# Fitting a nanobody to the strands and loops of a cupin domain

The site on this cupin type-2 domain-containing protein poses a mixed chemical problem. Its strands expose aliphatic side chains among acids and lysines, and the neighboring loops add more charge. A binder has to cover the greasy surface without stripping water from polar groups that it cannot partner.

Target sequence: MFVYNNDIQLEDLGDGISRKVLAHNDNMMAVEVHFEKGAIGAMHNHPHEQLTYVLSGAFEFTIGDEIKIVKAGDTMYKEPSIEHGCVCLEAGVLLDNFTPMRKDFI

Starting nanobody: QLQLVESGGGLVQAGGSLRLSCTASGSVDHMGWFRQGPGKEREFVAYINWDASITYYADSVKGRFTISRDNAKNTLYLQMNSLKSEDTAVYYCAAADLRKLKRIVWGKGTRVTVSS

Backbone model:
């Protein structure tokens, strides 16, 4: 399966956040999430494991009780159902990988 | 509604110092400073979390600027040392709350002019 990024339109989620659902099957899904400077990823949780790669920008991330600054090239692992959220400090893009897939995104 | 009021801006010679203050109308989890120079986009300067255990600075200000807060007074500070002409900007106080806000809340700004 090939999924070409330029063929996918950004879905506006409001408040400076947008998303592209990339390649996926029932077991895994890749998603780009685009943040404007100052946008807030609200604290939330979900049962899906999540591995995030920071493609660009700078973010303050909260994962459970840990708070860290992450920039391009950094990665984060989020356990099933762990509370997490972020503040976008410098406009950027996250590559979120979920297992199993986020059915609520399609 | 949360309100942020900055003060302490002014005219200062290059190499000099200024201290900015920002008073919030209520308790705020995450705070920071941004700035907007003439003809430029608003850019990140410094960040501090609720208990001041984490600070983060833009590369252009590291070693010269220090962010701090006094939670008893709901007040954020920016100590600016070794000021350069490129630090000339309107400085904005910023507040975030990951559970209550979808965007950073901004103050109205305070002007800093660094003369050479």

Residues are numbered sequentially along each chain, not by an antibody scheme. All structures here are computed, and all outcomes are predictions drawn from them rather than measurements. Each trial alters the reference, meaning the best design so far, and is compared with it.

## Trial 1: Y56M

Y56M is likely an improvement. At the end of the binder's CDR2, Tyr56 rests on target Ile69, whereas methionine reaches Ile67, Lys68 and Ile69, perhaps because a flexible chain follows this strand more closely. Elsewhere, binder Phe44 and Leu98 gain packing, while Lys102 loses its salt bridge to target Asp15. Met56 is carried forward.

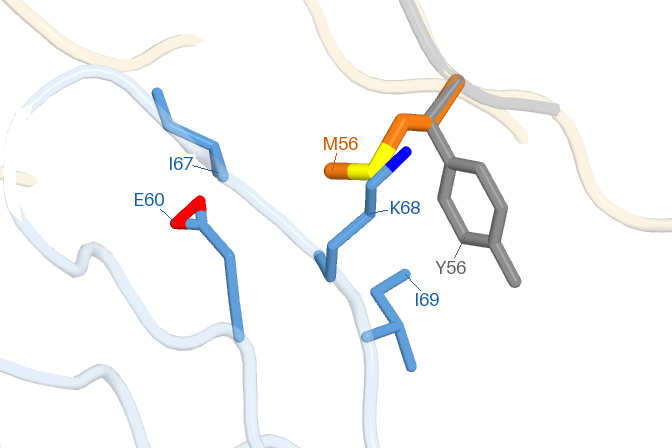
Y56M near target Glu60, Ile67, Lys68 and Ile69, with the old side chain overlaid in gray, the new one in orange and target residues in blue. Dashes in these pictures mark polar contacts in a single prediction; the text follows the consensus of the predictions, so the two can differ.

## Trial 2: M56F and L101I

M56F with L101I is expected to weaken the complex greatly. In the reference, binder Met56 lies along target Ile67 to Ile69, and Leu101 in CDR3 only grazes target Ile40. The variant cannot be placed reliably, so blaming the rigid ring would be a guess. The reference stands.

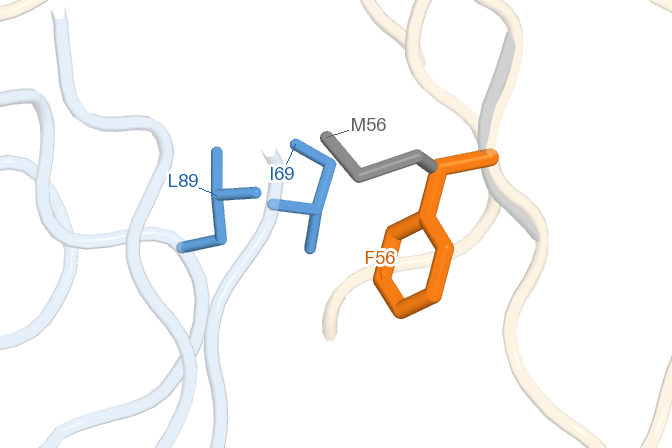
M56F with target Ile69 and Leu89, the old binder overlaid on the new pose.

## Trial 3: R99V and K102Y

For binding, R99V with K102Y is predicted to be highly detrimental. In CDR3, Arg99 normally packs against target Met43 and pairs with Glu83, while binder Lys102 lies against target Asp15 and bonds backbone to backbone with Ile40. No dependable pose emerges, plausibly because positive charge has been removed beside acidic loops. Neither substitution is kept.

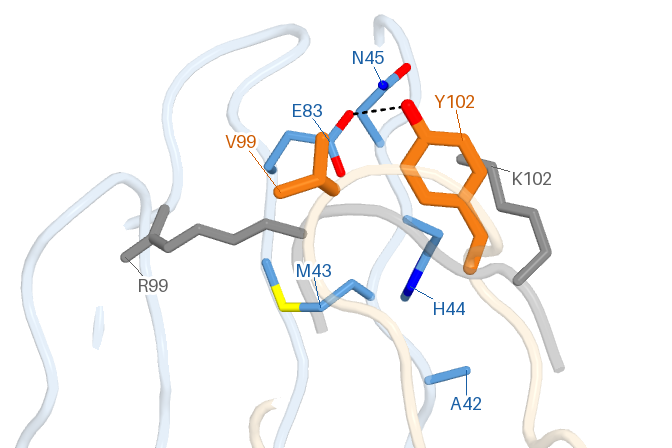
R99V and K102Y, old binder overlaid, with target Ala42 to Asn45 and Glu83.

## Trial 4: D97N and R99S

D97N with R99S is likely a setback. Binder residue 97 skims target Ile40 either way, but binder Ser99 loses the salt bridge to target Glu83 and most of the contact with Met43. That points to the missing arginine, although the pair does not isolate it. Both are dropped.

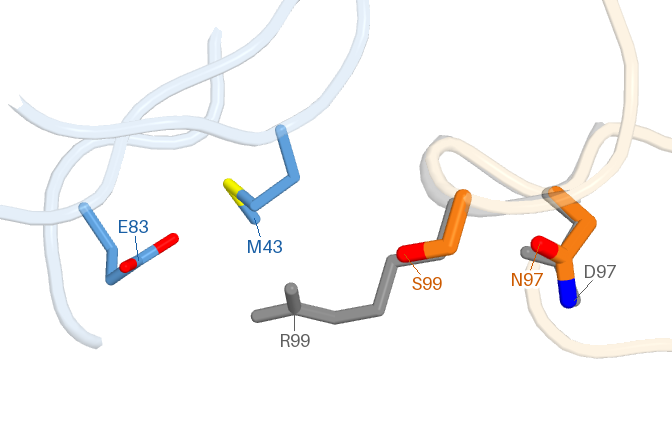
D97N and R99S with target Met43 and Glu83.

## Trial 5: H30R and I104F

H30R with I104F is expected to strengthen the complex. In CDR1, His30 hydrogen-bonds to target Glu60; arginine makes this a salt bridge and adds a hydrogen bond to Thr62. In CDR3, Phe104 keeps isoleucine's backbone bond to target Gly38 and its packing against Gly38 and Val87, and also reaches Ile40. Charge pairing, broader hydrophobic cover or both could be responsible. Both substitutions enter the reference.

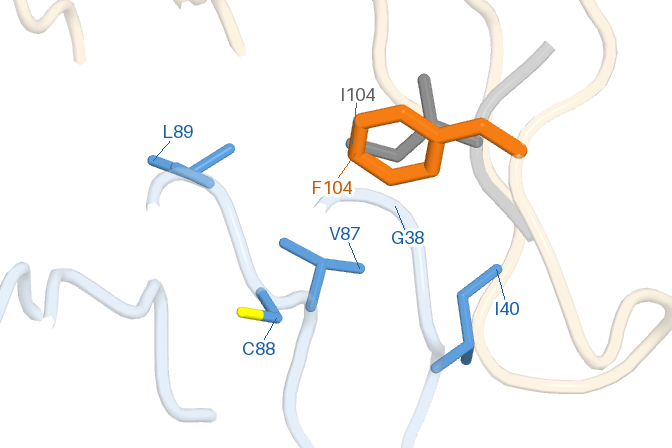
I104F among target Gly38, Ile40, Val87, Cys88 and Leu89.

## Trial 6: I54H

As far as binding goes, I54H is predicted to be detrimental. Ile54 in CDR2 spans target Ile67 and Ile69. Histidine stays on Ile67 and hydrogen-bonds to its backbone but lets go of Ile69, and binder Phe44 and Met56 also lose some packing. The new bond apparently does not repay the lost hydrophobic contact, and Ile54 stays.

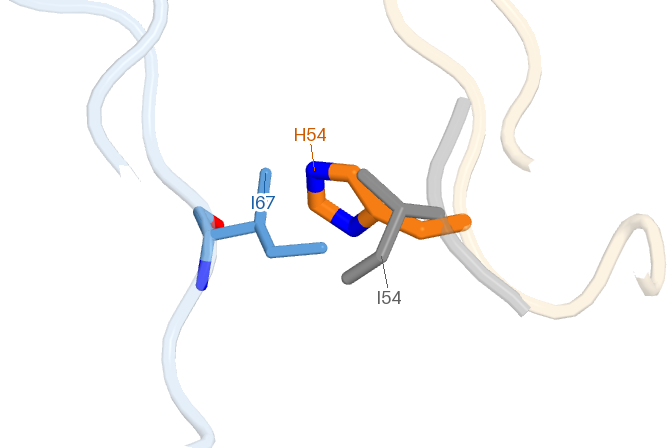
I54H beside target Ile67, with the old binder superimposed.

## Trial 7: N49K and L101F

N49K with L101F is likely a wash. Asn49 in CDR2 scarcely meets target Glu60, and lysine settles against Ile67 without forming a salt bridge. Binder residue 101 remains at the fringe of target Ile40, so its new ring seems to buy nothing. The reference is unchanged.

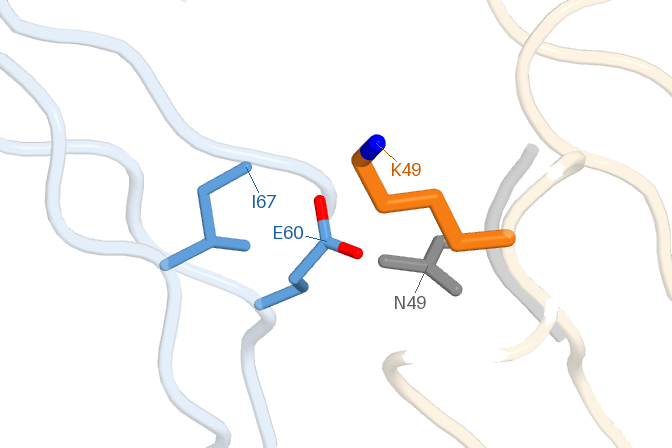
N49K with target Glu60 and Ile67.

## Trial 8: I54V and A96G

I54V with A96G is expected to make the complex stronger. Binder Val54 preserves the packing against target Ile67 and Ile69 and adds Glu60, suggesting that a smaller aliphatic group seats better. In CDR3, Gly96 gives up alanine's faint contact with target Val87, and binder Phe104 comes off target Ile40. Glycine may let the loop adjust, but the effects cannot be separated. Both are carried forward.

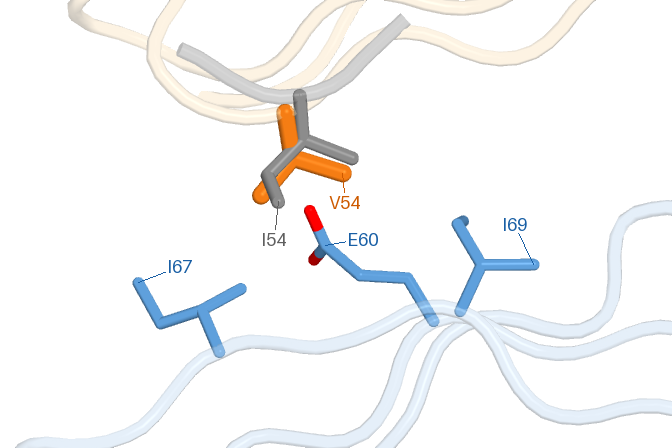
I54V with target Glu60, Ile67 and Ile69.

## Trial 9: R103K and F104L

For binding, R103K with F104L is predicted to be severely detrimental. Binder Arg103 bridges target Asp15 and Glu36, and binder Phe104 now covers target Gly38, Val87 and Leu89. These conservative substitutions leave no trustworthy pose. Since isoleucine served at 104 earlier, I suspect that lysine cannot reproduce the broad reach of the guanidinium group. The reference holds.

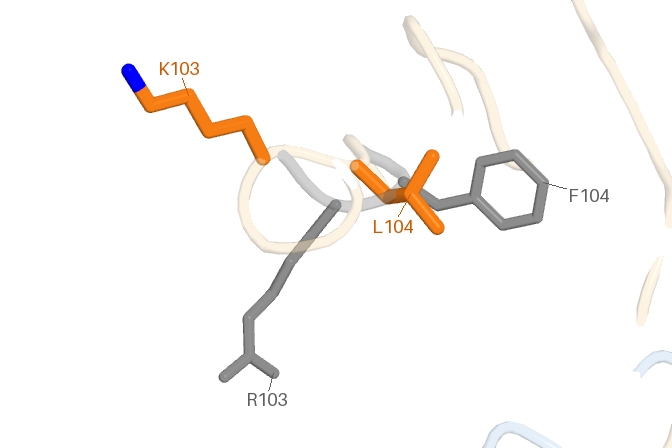
R103K and F104L, with the old binder laid onto the new pose.

## Trial 10: R103G and F104E

R103G with F104E is likely a major setback. Glycine removes the binder's side chain that pairs with target Asp15 and Glu36, and glutamate would put a charge against target Val87 and Leu89. Either could be costly, though the new pose is too uncertain to tell. Both are discarded.

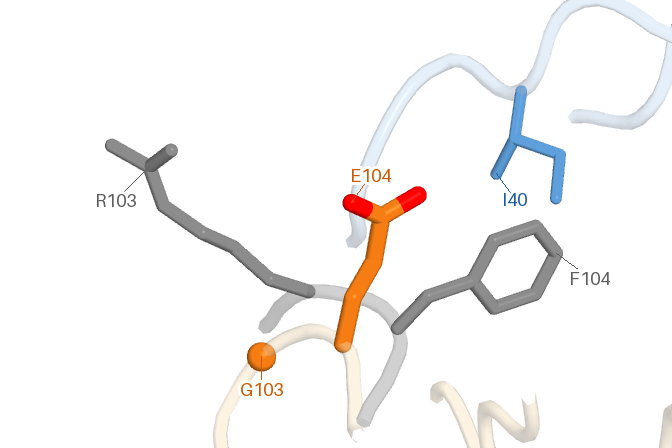
R103G and F104E with target Ile40, the old binder overlaid.

## Trial 11: R99G and K102D

R99G with K102D is expected to weaken the complex sharply. The binder loses its partner for target Glu83 and would present an acid to Asp15. With no reliable placement, repulsion is only an inference, but it fits the earlier results of removing these basic residues. Neither is retained.

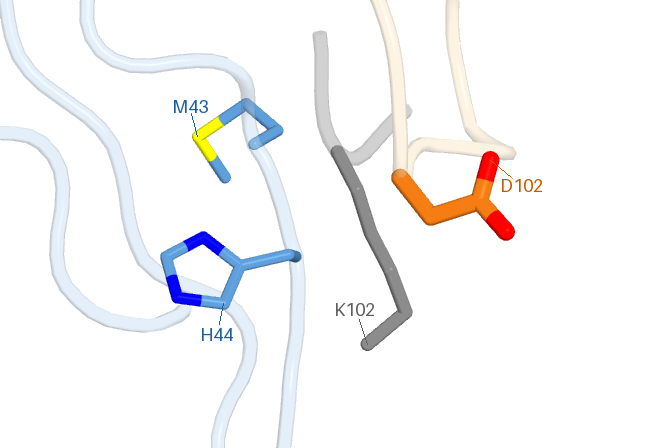
K102D with target Met43 and His44, the old binder superimposed.

## Trial 12: L98T

As far as binding goes, L98T is predicted to be neutral. Leu98 in CDR3 lies against target Met43 and Gly85 to Val87; threonine contacts Ile40 and Met43 and preserves the backbone bond to Met43. That bond, with new packing by binder Arg30, Tyr47 and Trp50, may offset the smaller side chain. Leu98 remains.

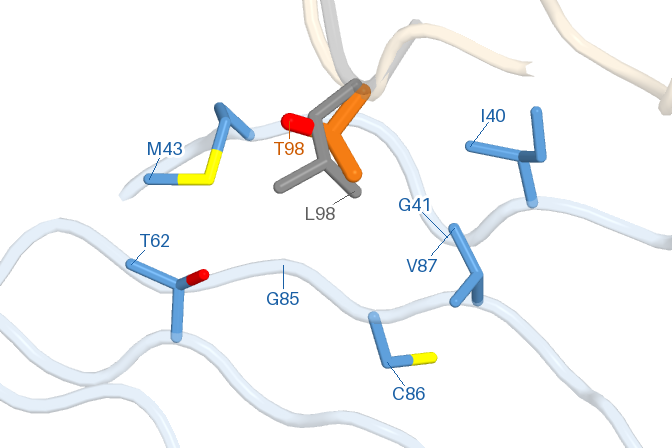
L98T among target Ile40, Gly41, Met43 and Gly85 to Val87.

## Trial 13: Y47V

Y47V is likely a setback. At the approach to CDR2, Tyr47 hydrogen-bonds to target Glu60 and packs against it and Leu89. Valine hardly reaches Glu60, and binder Phe44 and Met56 shed contacts, though Arg30 gains some packing. The position seems to use both the ring and its hydroxyl, and tyrosine stays.

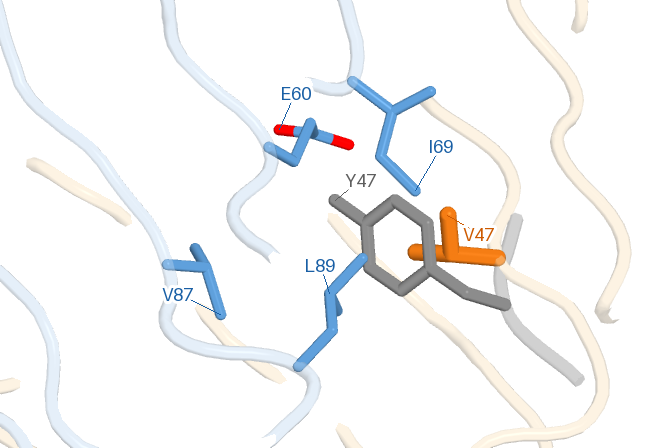
Y47V with target Glu60, Ile69, Val87 and Leu89.

## Trial 14: N49I and T55N

N49I with T55N is expected to weaken the complex greatly. Binder Ile49 turns asparagine's glancing contacts with target Glu60 and Ile67 into real packing, while binder Asn55 loses threonine's light touch on target Ile69. Binder Val54 and Met56 slip off target Ile67 and Ala58, respectively. These modest shifts do not explain so large a drop. The pair is set aside.

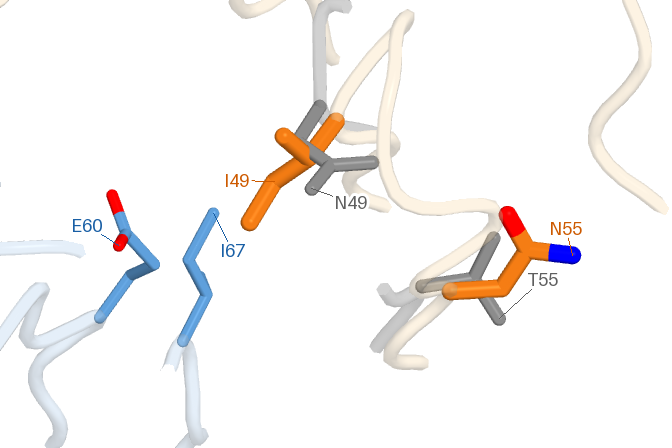
N49I and T55N with target Glu60 and Ile67.

## Trial 15: D29S and F104A

For binding, D29S with F104A is predicted to be very detrimental. Asp29 in CDR1 has no persistent target contact, whereas binder Phe104 covers target Gly38, Val87 and Leu89. No credible pose results. Loss of the ring is the likelier cause, though an indirect effect of Ser29 is possible. The reference is kept.

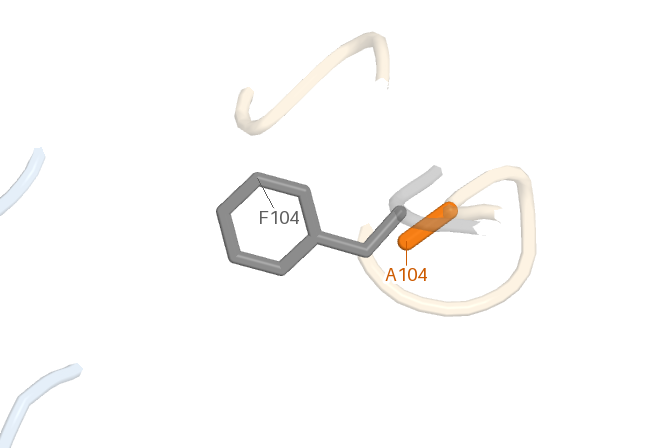
F104A, with the old binder laid onto the new pose.

## Trial 16: R30K and F104M

R30K with F104M is likely a wash. Binder Lys30 keeps the salt bridge to target Glu60 but loses the hydrogen bond to Thr62. Binder Met104 retains the backbone bond and packing at target Gly38 and the packing at Val87, but not Leu89. A positive charge and a sizeable hydrophobic group appear to suffice. Neither substitution is adopted.

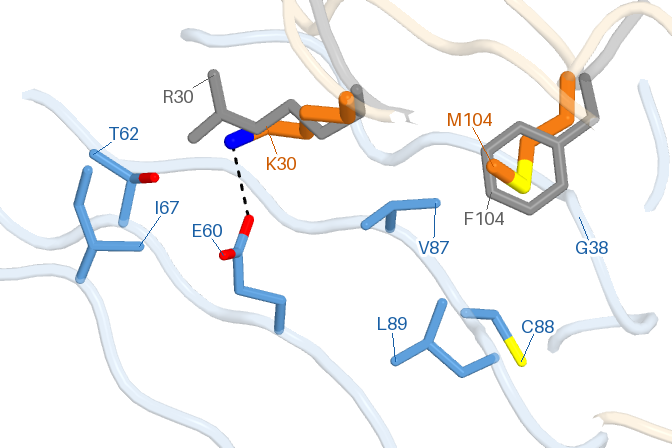
R30K and F104M with target Gly38, Glu60, Thr62, Ile67 and Val87 to Leu89.

## The resulting design and what the target wants

The best design is the reference from trial 8, carrying H30R, I54V, Y56M, A96G and I104F. It is predicted to bind far better than the starting nanobody, with a confidently modelled interface.

Final sequence: QLQLVESGGGLVQAGGSLRLSCTASGSVDRMGWFRQGPGKEREFVAYINWDASVTMYADSVKGRFTISRDNAKNTLYLQMNSLKSEDTAVYYCAAGDLRKLKRFVWGKGTRVTVSS

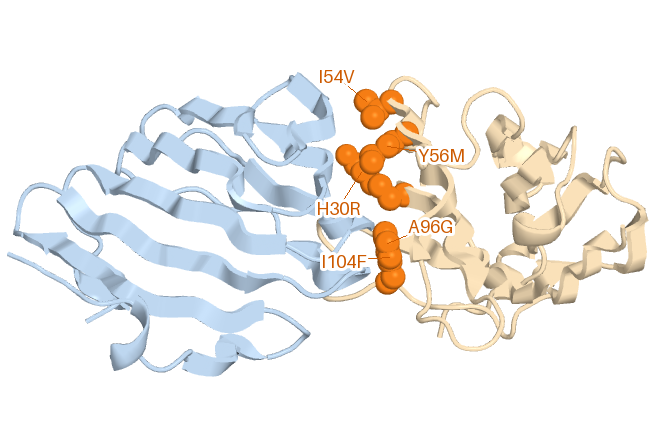
The whole final complex, with the target pale blue, the binder pale orange and side chains that differ from the start as orange spheres.

Around target Glu60, the predictions favor a basic residue at binder position 30 and tyrosine at 47. Over target Ile67 and Ile69, they favor a compact aliphatic residue at binder position 54 and flexible methionine at 56, while framework Phe44 covers target Leu89 and Glu90.

In CDR3, they favor Arg99 facing target Glu83, Lys102 beside target Asp15, and Arg103 between target Asp15 and Glu36, followed by a large hydrophobic residue such as phenylalanine or methionine at 104. Backbone bonds from binder residues 98, 102 and 104 to target Met43, Ile40 and Gly38 anchor this loop, and position 98 accepts leucine or threonine.

The predictions argue against removing or reversing those CDR3 charges, a tiny or acidic residue at 104, histidine at 54, valine at 47, and the pairs N49I with T55N, M56F with L101I and R103K with F104L. Many of these preferences come from paired substitutions, so the evidence for individual positions is firmest at 47, 54, 56 and 98.